The starting design is an antibody Fv, a pair of heavy and light variable domains, set against a PadR family transcriptional regulator from Eubacteriales. All structures here are generated by a model, and every effect on binding is computed from them rather than measured.

The target sequence is: MENSSPLTEALFYILLAVRTPNHGYGIIQDINEMTGGRVVLGPGTLYGAINSMLTKGWISLYSEDKESRKKKEYLLTKIGREIFEQEVNRLNELVENAKKMAEEKEMRKC

The starting design is: VH: QVQLVQSGAEVKKPGASVKVSCKAFGYTFTSNLIHWVRQAPGQGLEWVGWINPDDGETNYAQKFQGRVTMTRDTSISTAYMELSRLRSDDTAVYYCARLNSRETGFDIWGQGTMVTVSS VL: DIQMTQSPSSVSASVGDRVTIACRASESIIDDLNWYQQRPGKAPQLLIYAASSLQSGVPSRFSGSGSGTDFTLTINSLQPEDFATYYCQQVLMPPVTFGGGTKLEIK

Modelled complex:
């Protein structure tokens, strides 16, 4: 095994939900919608993950209007995008290998 | 080879400023946070802050807020830490270190820059 | 701020001994705990990340364990090159903090 553990599903979806600026409630809603209600984050779990990701530089605090009072929005950084893409590549490898095995079995049934 | 190479030792008087450089080799400079850590003679490690080389975002330890400035020049893969209004208890070795973004350890350290503040 | 308390502050041991160094966080840091070795006059070197994962190139006689607030670095069968100072570090949230260090001396 190369380097690091896979991202948790929660971390994966949070990174996906902040590819454009997004606030905490929006992140929870987007993840719920994307997963058909299967992944439901509580606010405590979400903000714990956000704080860790901020510390690691995976996401940053974003605001389009600094003069008005606005909800905190978070946005994927280049570092976070690279982390996310590494995980996507790992998942693609898994799916690709599974497809190859299924294709090999179909060819043998002839 | 992946490495961080720092600027040479500095001797300063109280009240002056020092700017330490940290040049990255062998990896994409903008893909990792650079942290700064110092160590006074015979003492432990003390975190100063970090910079994101991609966008220039910084985070400083409260102790250094208002006295430290971290910058970078992506065209030469170099991070900088400037500490102003130096005092004798700023005498230390200053390290830069790369945070491995996936494994979250400081996996590459510069060789250190001794900064001596004396009257 | 999360305080990291290391114990002992120093230990004397012989080549071949097994040494255990403890690190306690003032609040849970889950497994965001790293261990570093620093030889005199040198920069620290990463030994263990994520509480128990061994950094590439580090001998298997080093191991880390623990989660939450209580963590341990273990060195099995000490070698002459292991006499150094060891630091734990939390990276869960800023400010990033280190333990006070444990100096391992030859007896």
């Amino acid at each position: 095994m190369e380097n690091s553990s896979p991202l948790t599903e929660a971390l994966f979806y949070i990174l996906l939900a902040v590819r454009t600026p997004n606030h905490g409630y929006g992140i929870i809603q987007d993840i719920n919608e994307m997963t058909g209600g299967r992944v439901v984050l509580g606010p405590g779990t979400l903000y714990g993950a956000i704080n860790s990701m901020l510390t690691k530089g995976w996401i940053s605090l974003y605001s389009e209007d600094k003069e008005s009072r606005k909800k905190k929005e978070y946005l994927l950084t280049k570092i976070g995008r690279e982390i996310f893409e590494q995980e996507v590549n790992r998942l693609n490898e898994l799916v690709e290998n599974a497809k190859k095995m299924a294709e090999e079995k179909e060819m043998r049934k002839c | 080879q992946v490495q961080l190479v720092q600027s040479g030792a500095e001797v300063k008087k109280p009240g002056a400023s020092v700017k330490v450089s940290c040049k990255a080799f062998g990896y994409t400079f903008t893909s990792n946070l650079i942290h700064w850590v110092r160590q006074a003679p015979g003492q432990g490690l003390e975190w100063v802050g970090w910079i994101n080389p991609d966008d220039g975002e910084t985070n400083y330890a409260q102790k250094f807020q208002g006295r430290v400035t971290m910058t970078r020049d992506t065209s030469i893969s170099t991070a900088y830490m400037e500490l102003s209004r130096l005092r004798s208890d700023d005498t230390a070795v200053y390290y830069c270190a790369r945070l491995n973004s996936r494994e979250t350890g400081f996996d590459i350290w510069g060789q250190g820059t001794m900064v001596t503040v004396s009257s | 701020d999360i305080q990291m308390t290391q114990s002992p502050s120093s230990v004397s041991a012989s080549v071949g001994d097994r040494v255990t160094i403890a690190c306690r966080a003032s609040e849970s840091i889950i497994d965001d705990l790293n261990w570093y070795q620093q030889r005199p006059g040198k920069a620290p070197q990463l030994l263990i990340y994520a509480a128990s994962s061994l950094q590439s190139g580090v001998p298997s006689r080093f191991s880390g364990s623990g989660s939450g607030t209580d963590f341990t670095l273990t060195i099995n069968s000490l070698q002459p090159e292991d006499f150094a100072t060891y630091y734990c570090q939390q990276v869960l949230m800023p400010p990033v903090t280190f333990g006070g260090g444990t100096k391992l001396e030859i007896k």

Residues are numbered sequentially along each chain, without a standard antibody scheme. Antibody residues are labelled heavy or light.

The Fv sits across two target helices, one carrying T55 and K56 and the other K78, I79, E82 and I83, together with the loop residues G57 and W58. In CDR-H1, heavy T30 and S31 form hydrogen bonds to target K78 and E82, respectively, while heavy L33 lies against target K56, G57 and I79. Heavy D54 in CDR-H2 also meets target K78. In CDR-H3, the backbone of heavy S101 bonds to target W58, heavy R102 reaches target S4, I83 and Q86, and heavy T104 rests on target K56. That lysine also forms a salt bridge with light D32 in CDR-L1, and light L92 and P94 in CDR-L3 engage target T55. This design is the first template, and a variant replaces the template only when it is predicted to do better.

The first variant combines S to M at heavy position 101 with D to S at light position 32, and it is predicted to destabilize the complex severely. In the template, these residues supply the backbone hydrogen bond to target W58 and the salt bridge to target K56. The model cannot place the variant reliably, so its contacts are unknown. Methionine may crowd a closely approaching loop, and serine lacks the charge that complements lysine, but the two effects cannot be separated here.

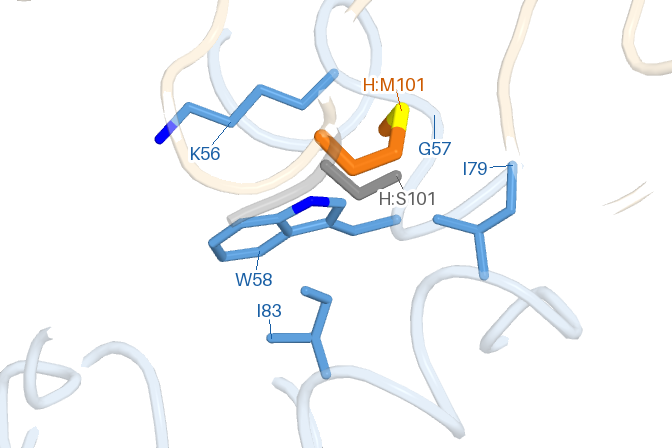
S to M at heavy position 101 is shown near target W58, I79 and I83, with the old side chain gray, the new one orange and target residues blue. The close-ups each come from a single predicted structure, whose polar contacts are dashed; only those that persist from model to model count as bonds in the text.

Changing L to Y at light position 92 is expected to enhance affinity. With leucine, the backbone at this position forms a hydrogen bond to target T55. With tyrosine, it keeps that bond and also reaches target N51, against which light M93 now settles. Elsewhere, heavy R102 loses its packing against target S4. Because the new contacts involve the backbone and a neighbour, the benefit may come from how CDR-L3 lies along the helix more than from the ring itself. This variant becomes the template.

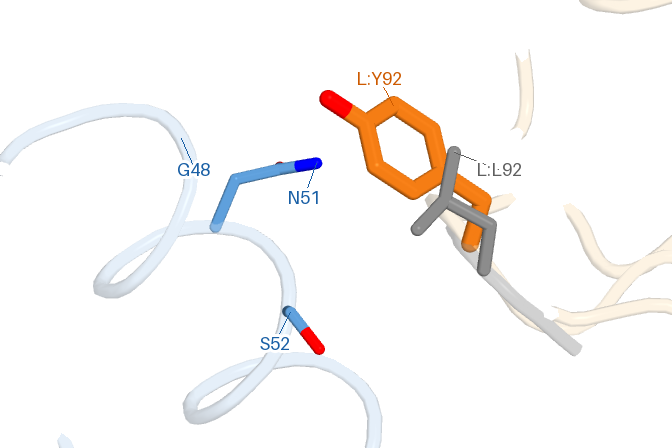
L to Y at light position 92 is shown beside target G48, N51 and S52.

Pairing N to V at heavy position 32 with R to Y at heavy position 102 gives a variant that is far less likely to bind, by the model. Heavy N32 only grazes target I79. Heavy R102, in the current template, bonds to the backbone of target S5 and P6 and lies against target L7, W58 and I83. No dependable arrangement emerges for the variant. The arginine has more to lose and is the likelier cause, though this pair alone cannot show it.

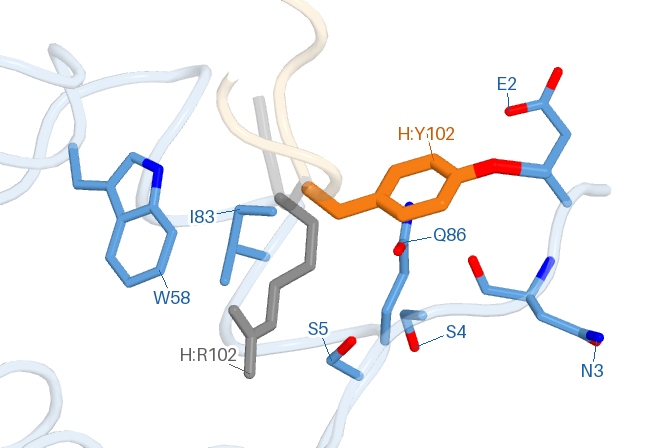
R to Y at heavy position 102 is shown with nearby target residues, including S4, S5, W58 and I83.

The mutation N to G at heavy position 52 is predicted to diminish binding sharply. This CDR-H2 asparagine makes only glancing contact with target G57, T77 and I79, yet without it the model finds no convincing fit. Such slight contacts do not explain so large a loss. One possibility is that asparagine supports the shape of the loop, which glycine would leave more flexible.

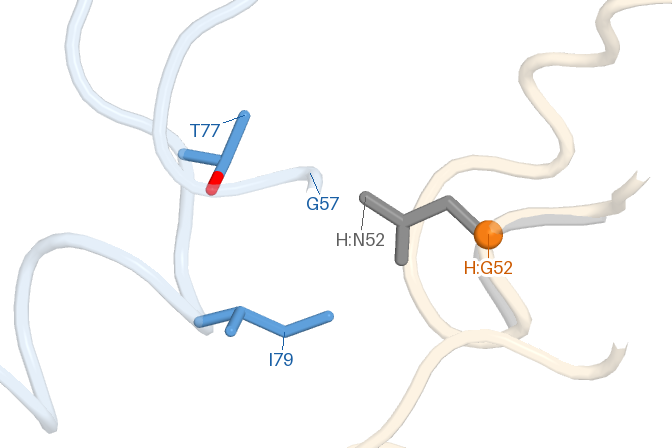
N to G at heavy position 52 is shown near target G57, T77 and I79.

With S to G at heavy position 31, the model expects reduced affinity. Serine forms a hydrogen bond to target E82, whereas glycine, with no hydroxyl to offer the carboxylate, merely brushes target I79 and E82. Heavy T30 also loses its bond to target K78, and heavy R102 lets go of target P6 and L7. In exchange, heavy D54 forms a salt bridge with target K78, and heavy R102 gains a bond to target Q86 and a salt bridge with target E87. The new charge pairs apparently do not repay what is lost, so serine stays.

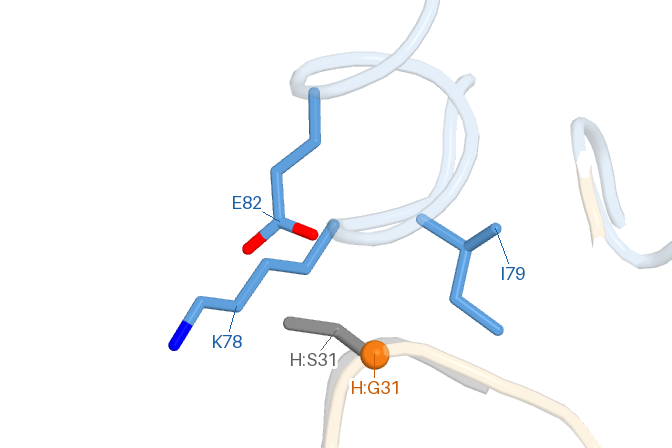
S to G at heavy position 31 is shown facing target K78, I79 and E82.

The next variant, R to G at heavy position 102, is predicted to destabilize the complex greatly. Glycine removes the side chain that links the backbone of target S5 and P6 with the hydrophobic group of target L7, W58 and I83, and the Fv no longer docks with any certainty. Arginine plausibly suits this site because its tip donates hydrogen bonds while its long stem provides packing. This single mutation also strengthens the suspicion that losing arginine harmed the earlier pair.

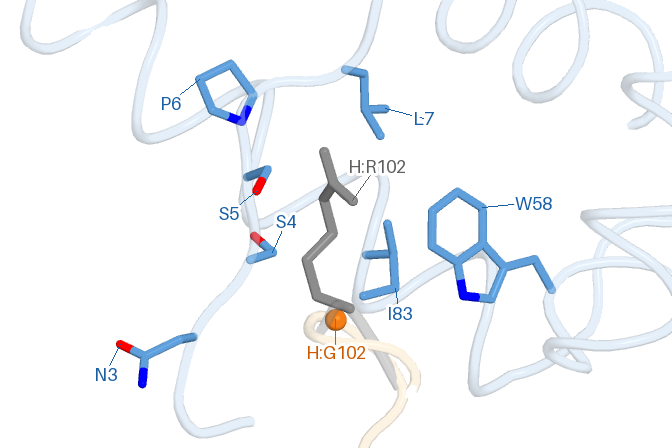
R to G at heavy position 102 is shown among target N3 to L7, W58 and I83.

Mutating D to W at light position 32 is expected to reduce affinity by a wide margin. Aspartate pairs with the positive charge of target K56, while tryptophan is neutral and much bulkier, and it yields no trustworthy structure of the complex. Both variants that remove this aspartate fare badly, one with a small replacement and one with a large. That suggests the charge matters, although the serine variant carries a second mutation.

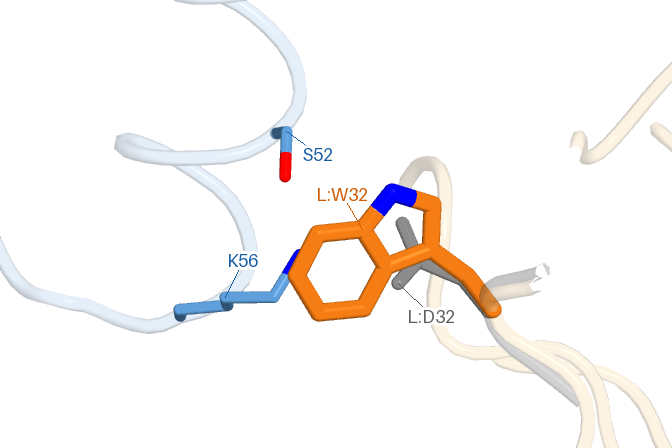
D to W at light position 32 is laid onto the template's pose beside target S52 and K56.

Y to F at light position 92 leaves predicted binding essentially unchanged. The backbone hydrogen bond to target T55 survives, while the one to target N51 disappears. Phenylalanine is tyrosine without the hydroxyl, so neither that group nor the bond to target N51 appears essential. The template keeps tyrosine.

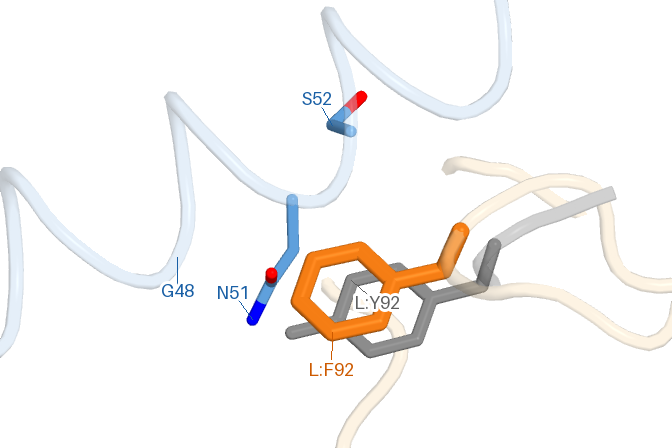
Y to F at light position 92 is shown alongside target G48, N51 and S52.

A variant with S to P at heavy position 31 is much less likely to bind, by the model. The hydroxyl that bonds to target E82 is again removed, and this time the placement of the Fv becomes uncertain. Proline also restricts the backbone and has no amide hydrogen, so a distortion of CDR-H1 could explain why it does more harm than glycine.

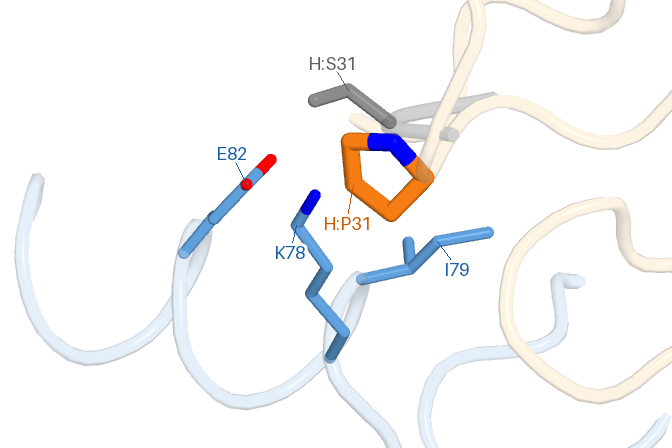
S to P at heavy position 31 is overlaid on the template's pose near target K78, I79 and E82.

Together, S to A at heavy position 101 and P to L at light position 94 are predicted to boost binding strongly. Heavy A101 does what serine does in the template, bonding through its backbone to target W58 and resting against target I83, a nonpolar neighbour that may prefer a methyl group. Light L94 keeps proline's packing against target T55 and adds a backbone hydrogen bond to it, plausibly because replacing proline frees an amide hydrogen. Heavy W50 also gains a bond to the backbone of target T55. The visible gains gather around that threonine, but neither mutation is tested alone, so the credit belongs to the pair. Both are carried into the new template.

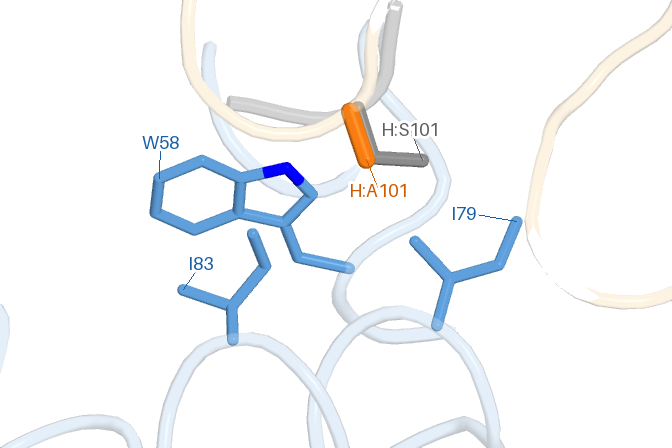
S to A at heavy position 101 is shown next to target W58, I79 and I83.

The mutation E to K at heavy position 103 is expected to have little effect on affinity. Neither residue makes a lasting contact with the target, although the adjacent heavy R102 loses its packing against target W58. Tolerance of a full charge reversal suggests that this CDR-H3 side chain contributes little to the interface. Glutamate is retained.

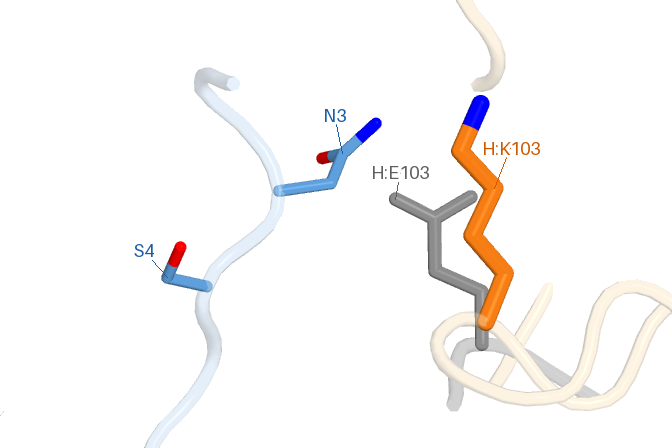
E to K at heavy position 103 is shown with target N3 and S4.

Combining L to Y at heavy position 33 with T to I at heavy position 104 is predicted to destabilize the complex markedly. In the template, the leucine fits against target K56, G57 and I79, and the threonine also touches target K56. The variant has no well-defined binding position. Tyrosine may be too large for the space between the helices, or isoleucine may disturb the surroundings of the lysine, and either or both could be responsible.

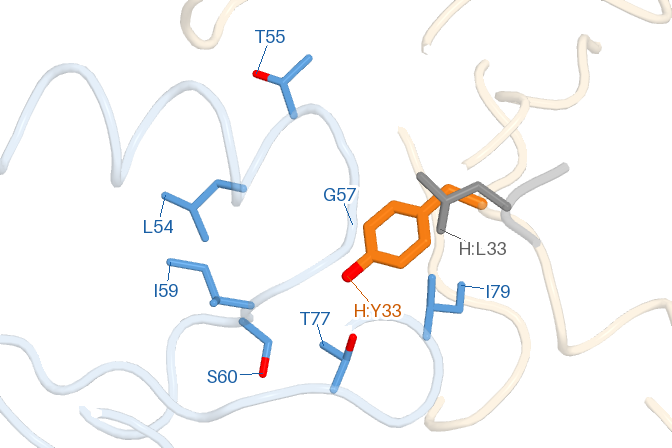
L to Y at heavy position 33 is shown amid target residues including T55, G57, T77 and I79.

After L to N at light position 94, the Fv is about as likely to bind as the template, by the model. Asparagine preserves both the backbone hydrogen bond and the packing with target T55, though heavy W50 loses its bond to that residue. A polar and a nonpolar side chain thus serve similarly, which fits the idea that the available backbone amide is what counts. Leucine remains in place.

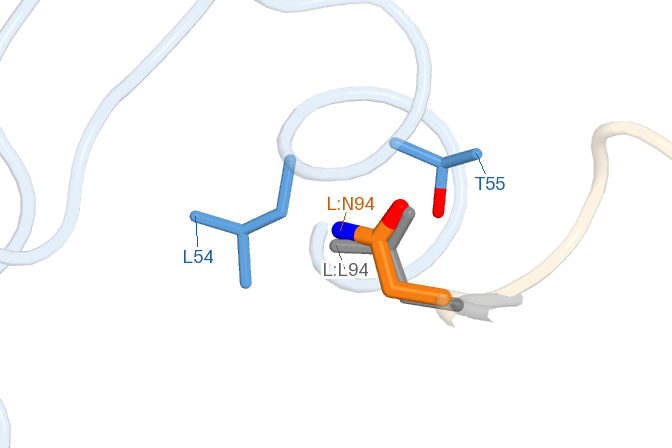
L to N at light position 94 is shown beside target L54 and T55.

Changing Y to T at light position 92 makes no clear difference to the predicted stability of the complex. In the present template, tyrosine lies against target G48 and S52, and its backbone bonds to target T55 and to the backbone of target S52. Threonine gives up the packing but keeps the hydrogen bonds, so the ring seems dispensable in this setting. The template is unchanged.

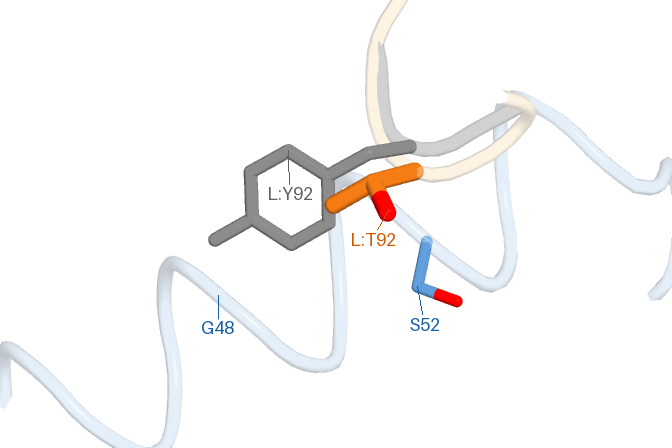
Y to T at light position 92 is shown near target G48 and S52.

For W to Q at heavy position 50, expected affinity stays about level. The tryptophan in CDR-H2 donates a hydrogen bond to the backbone of target T55, whereas glutamine only skims target L54 and T55. Heavy R102 also loses contact with target P6, L7 and W58. These losses carry no evident cost, a reminder that a contact seen in a model need not be a necessary one. Tryptophan is kept.

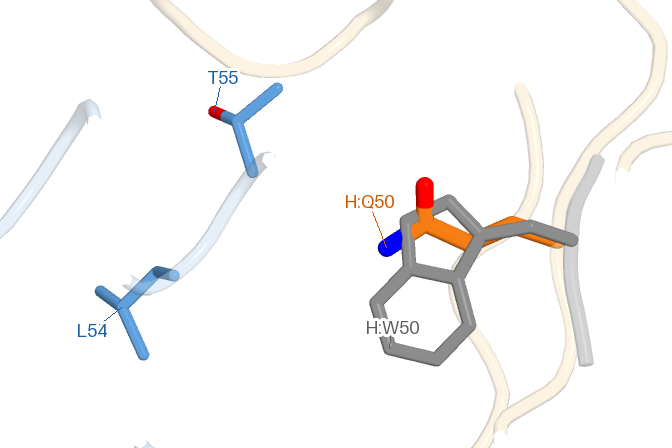
W to Q at heavy position 50 is shown with target L54 and T55.

A to D at heavy position 101 is predicted to diminish binding drastically. Alanine sits against target I83 while its backbone bonds to target W58, and with aspartate the model cannot settle on a complex. A carboxylate here would probably have to shed water among hydrophobic residues with no compensating charge. Along with the earlier methionine pair, this points to a site that prefers a small, uncharged residue.

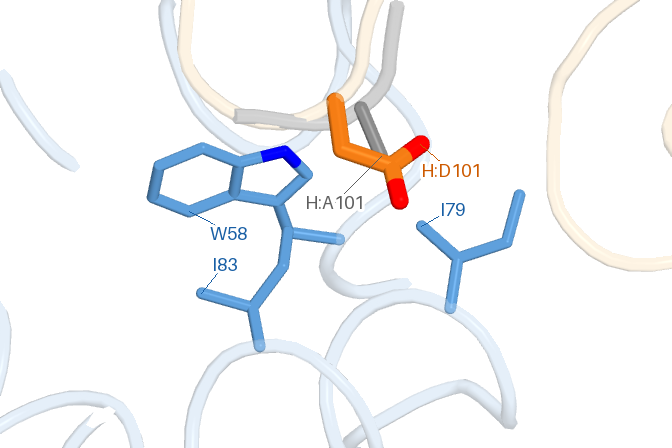
A to D at heavy position 101 is shown among target W58, I79 and I83.

The variant carrying Y to V at light position 92 is predicted to bind much as the template does, and it is not adopted. Valine loses the ring's packing but holds the backbone hydrogen bonds to target S52 and T55. Light V91 gains a backbone bond to target K56, while light D32 loses a bond to target S52 and heavy R102 loses its packing against target W58. Phenylalanine, threonine and valine each match tyrosine, which supports a mainly backbone role, though it leaves the original leucine's poorer showing unexplained.

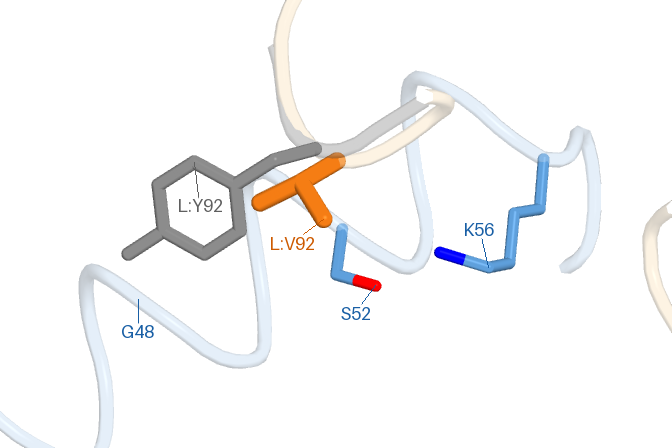
Y to V at light position 92 is shown beside target G48, S52 and K56.

The mutation F to L at heavy position 106 is predicted to stabilize the complex. Neither residue is in sustained contact with the target, so the contacts offer no explanation. The position lies near the base of CDR-H3, where a smaller hydrophobic side chain might adjust the loop or the packing between the two domains. This variant becomes the template.

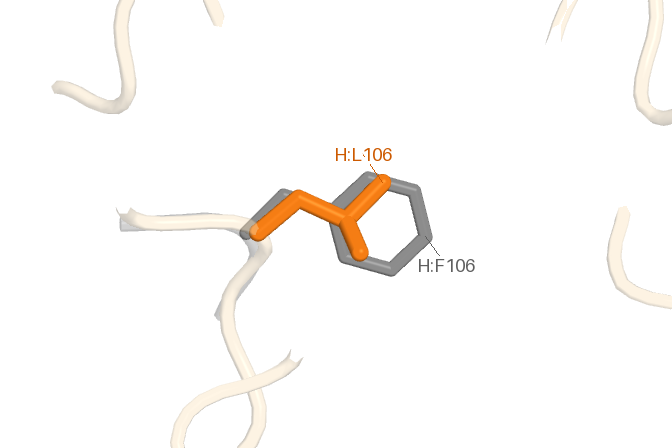
F to L at heavy position 106 is shown with no target residue close enough to be drawn.

That template is the best design of the series and is predicted to bind far better than the start, with a confidently modelled interface. It carries S to A at heavy position 101, F to L at heavy position 106, L to Y at light position 92 and P to L at light position 94.

Its sequence is: VH: QVQLVQSGAEVKKPGASVKVSCKAFGYTFTSNLIHWVRQAPGQGLEWVGWINPDDGETNYAQKFQGRVTMTRDTSISTAYMELSRLRSDDTAVYYCARLNARETGLDIWGQGTMVTVSS VL: DIQMTQSPSSVSASVGDRVTIACRASESIIDDLNWYQQRPGKAPQLLIYAASSLQSGVPSRFSGSGSGTDFTLTINSLQPEDFATYYCQQVYMLPVTFGGGTKLEIK

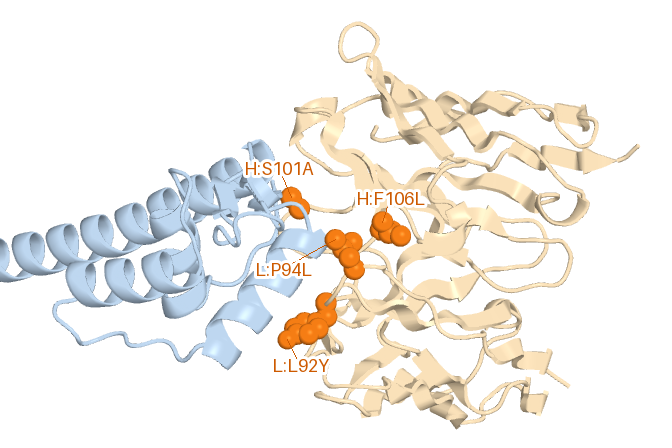
The whole final complex is shown with the target pale blue, the binder pale orange and the side chains that differ from the start as orange spheres.

Against this target, the predictions favor a binder that keeps a few well-matched polar side chains: arginine at heavy 102 to span the target's N-terminal loop and the hydrophobic surface at target W58 and I83, aspartate at light 32 to pair with target K56, and serine at heavy 31 to bond with target E82. They also favor asparagine at heavy 52, despite its slight contacts, and a small neutral residue at heavy 101, where the backbone meets target W58. Leucine at heavy 33 and threonine at heavy 104 are best retained around target K56, though they are tested only together.

Along target S52 and T55, the predictions favor backbone hydrogen bonds from CDR-L3 and allow more freedom in the side chains, with tyrosine, phenylalanine, threonine or valine at light 92 and leucine or asparagine at light 94. Heavy 50 and 103 tolerate the replacements tried, and leucine is preferred to phenylalanine at heavy 106, away from the interface. The changes to avoid are glycine at heavy 31, 52 or 102, proline at heavy 31, a negative charge at heavy 101, loss of the acid at light 32 and, more tentatively, added bulk where heavy 33 and 101 press close to the target.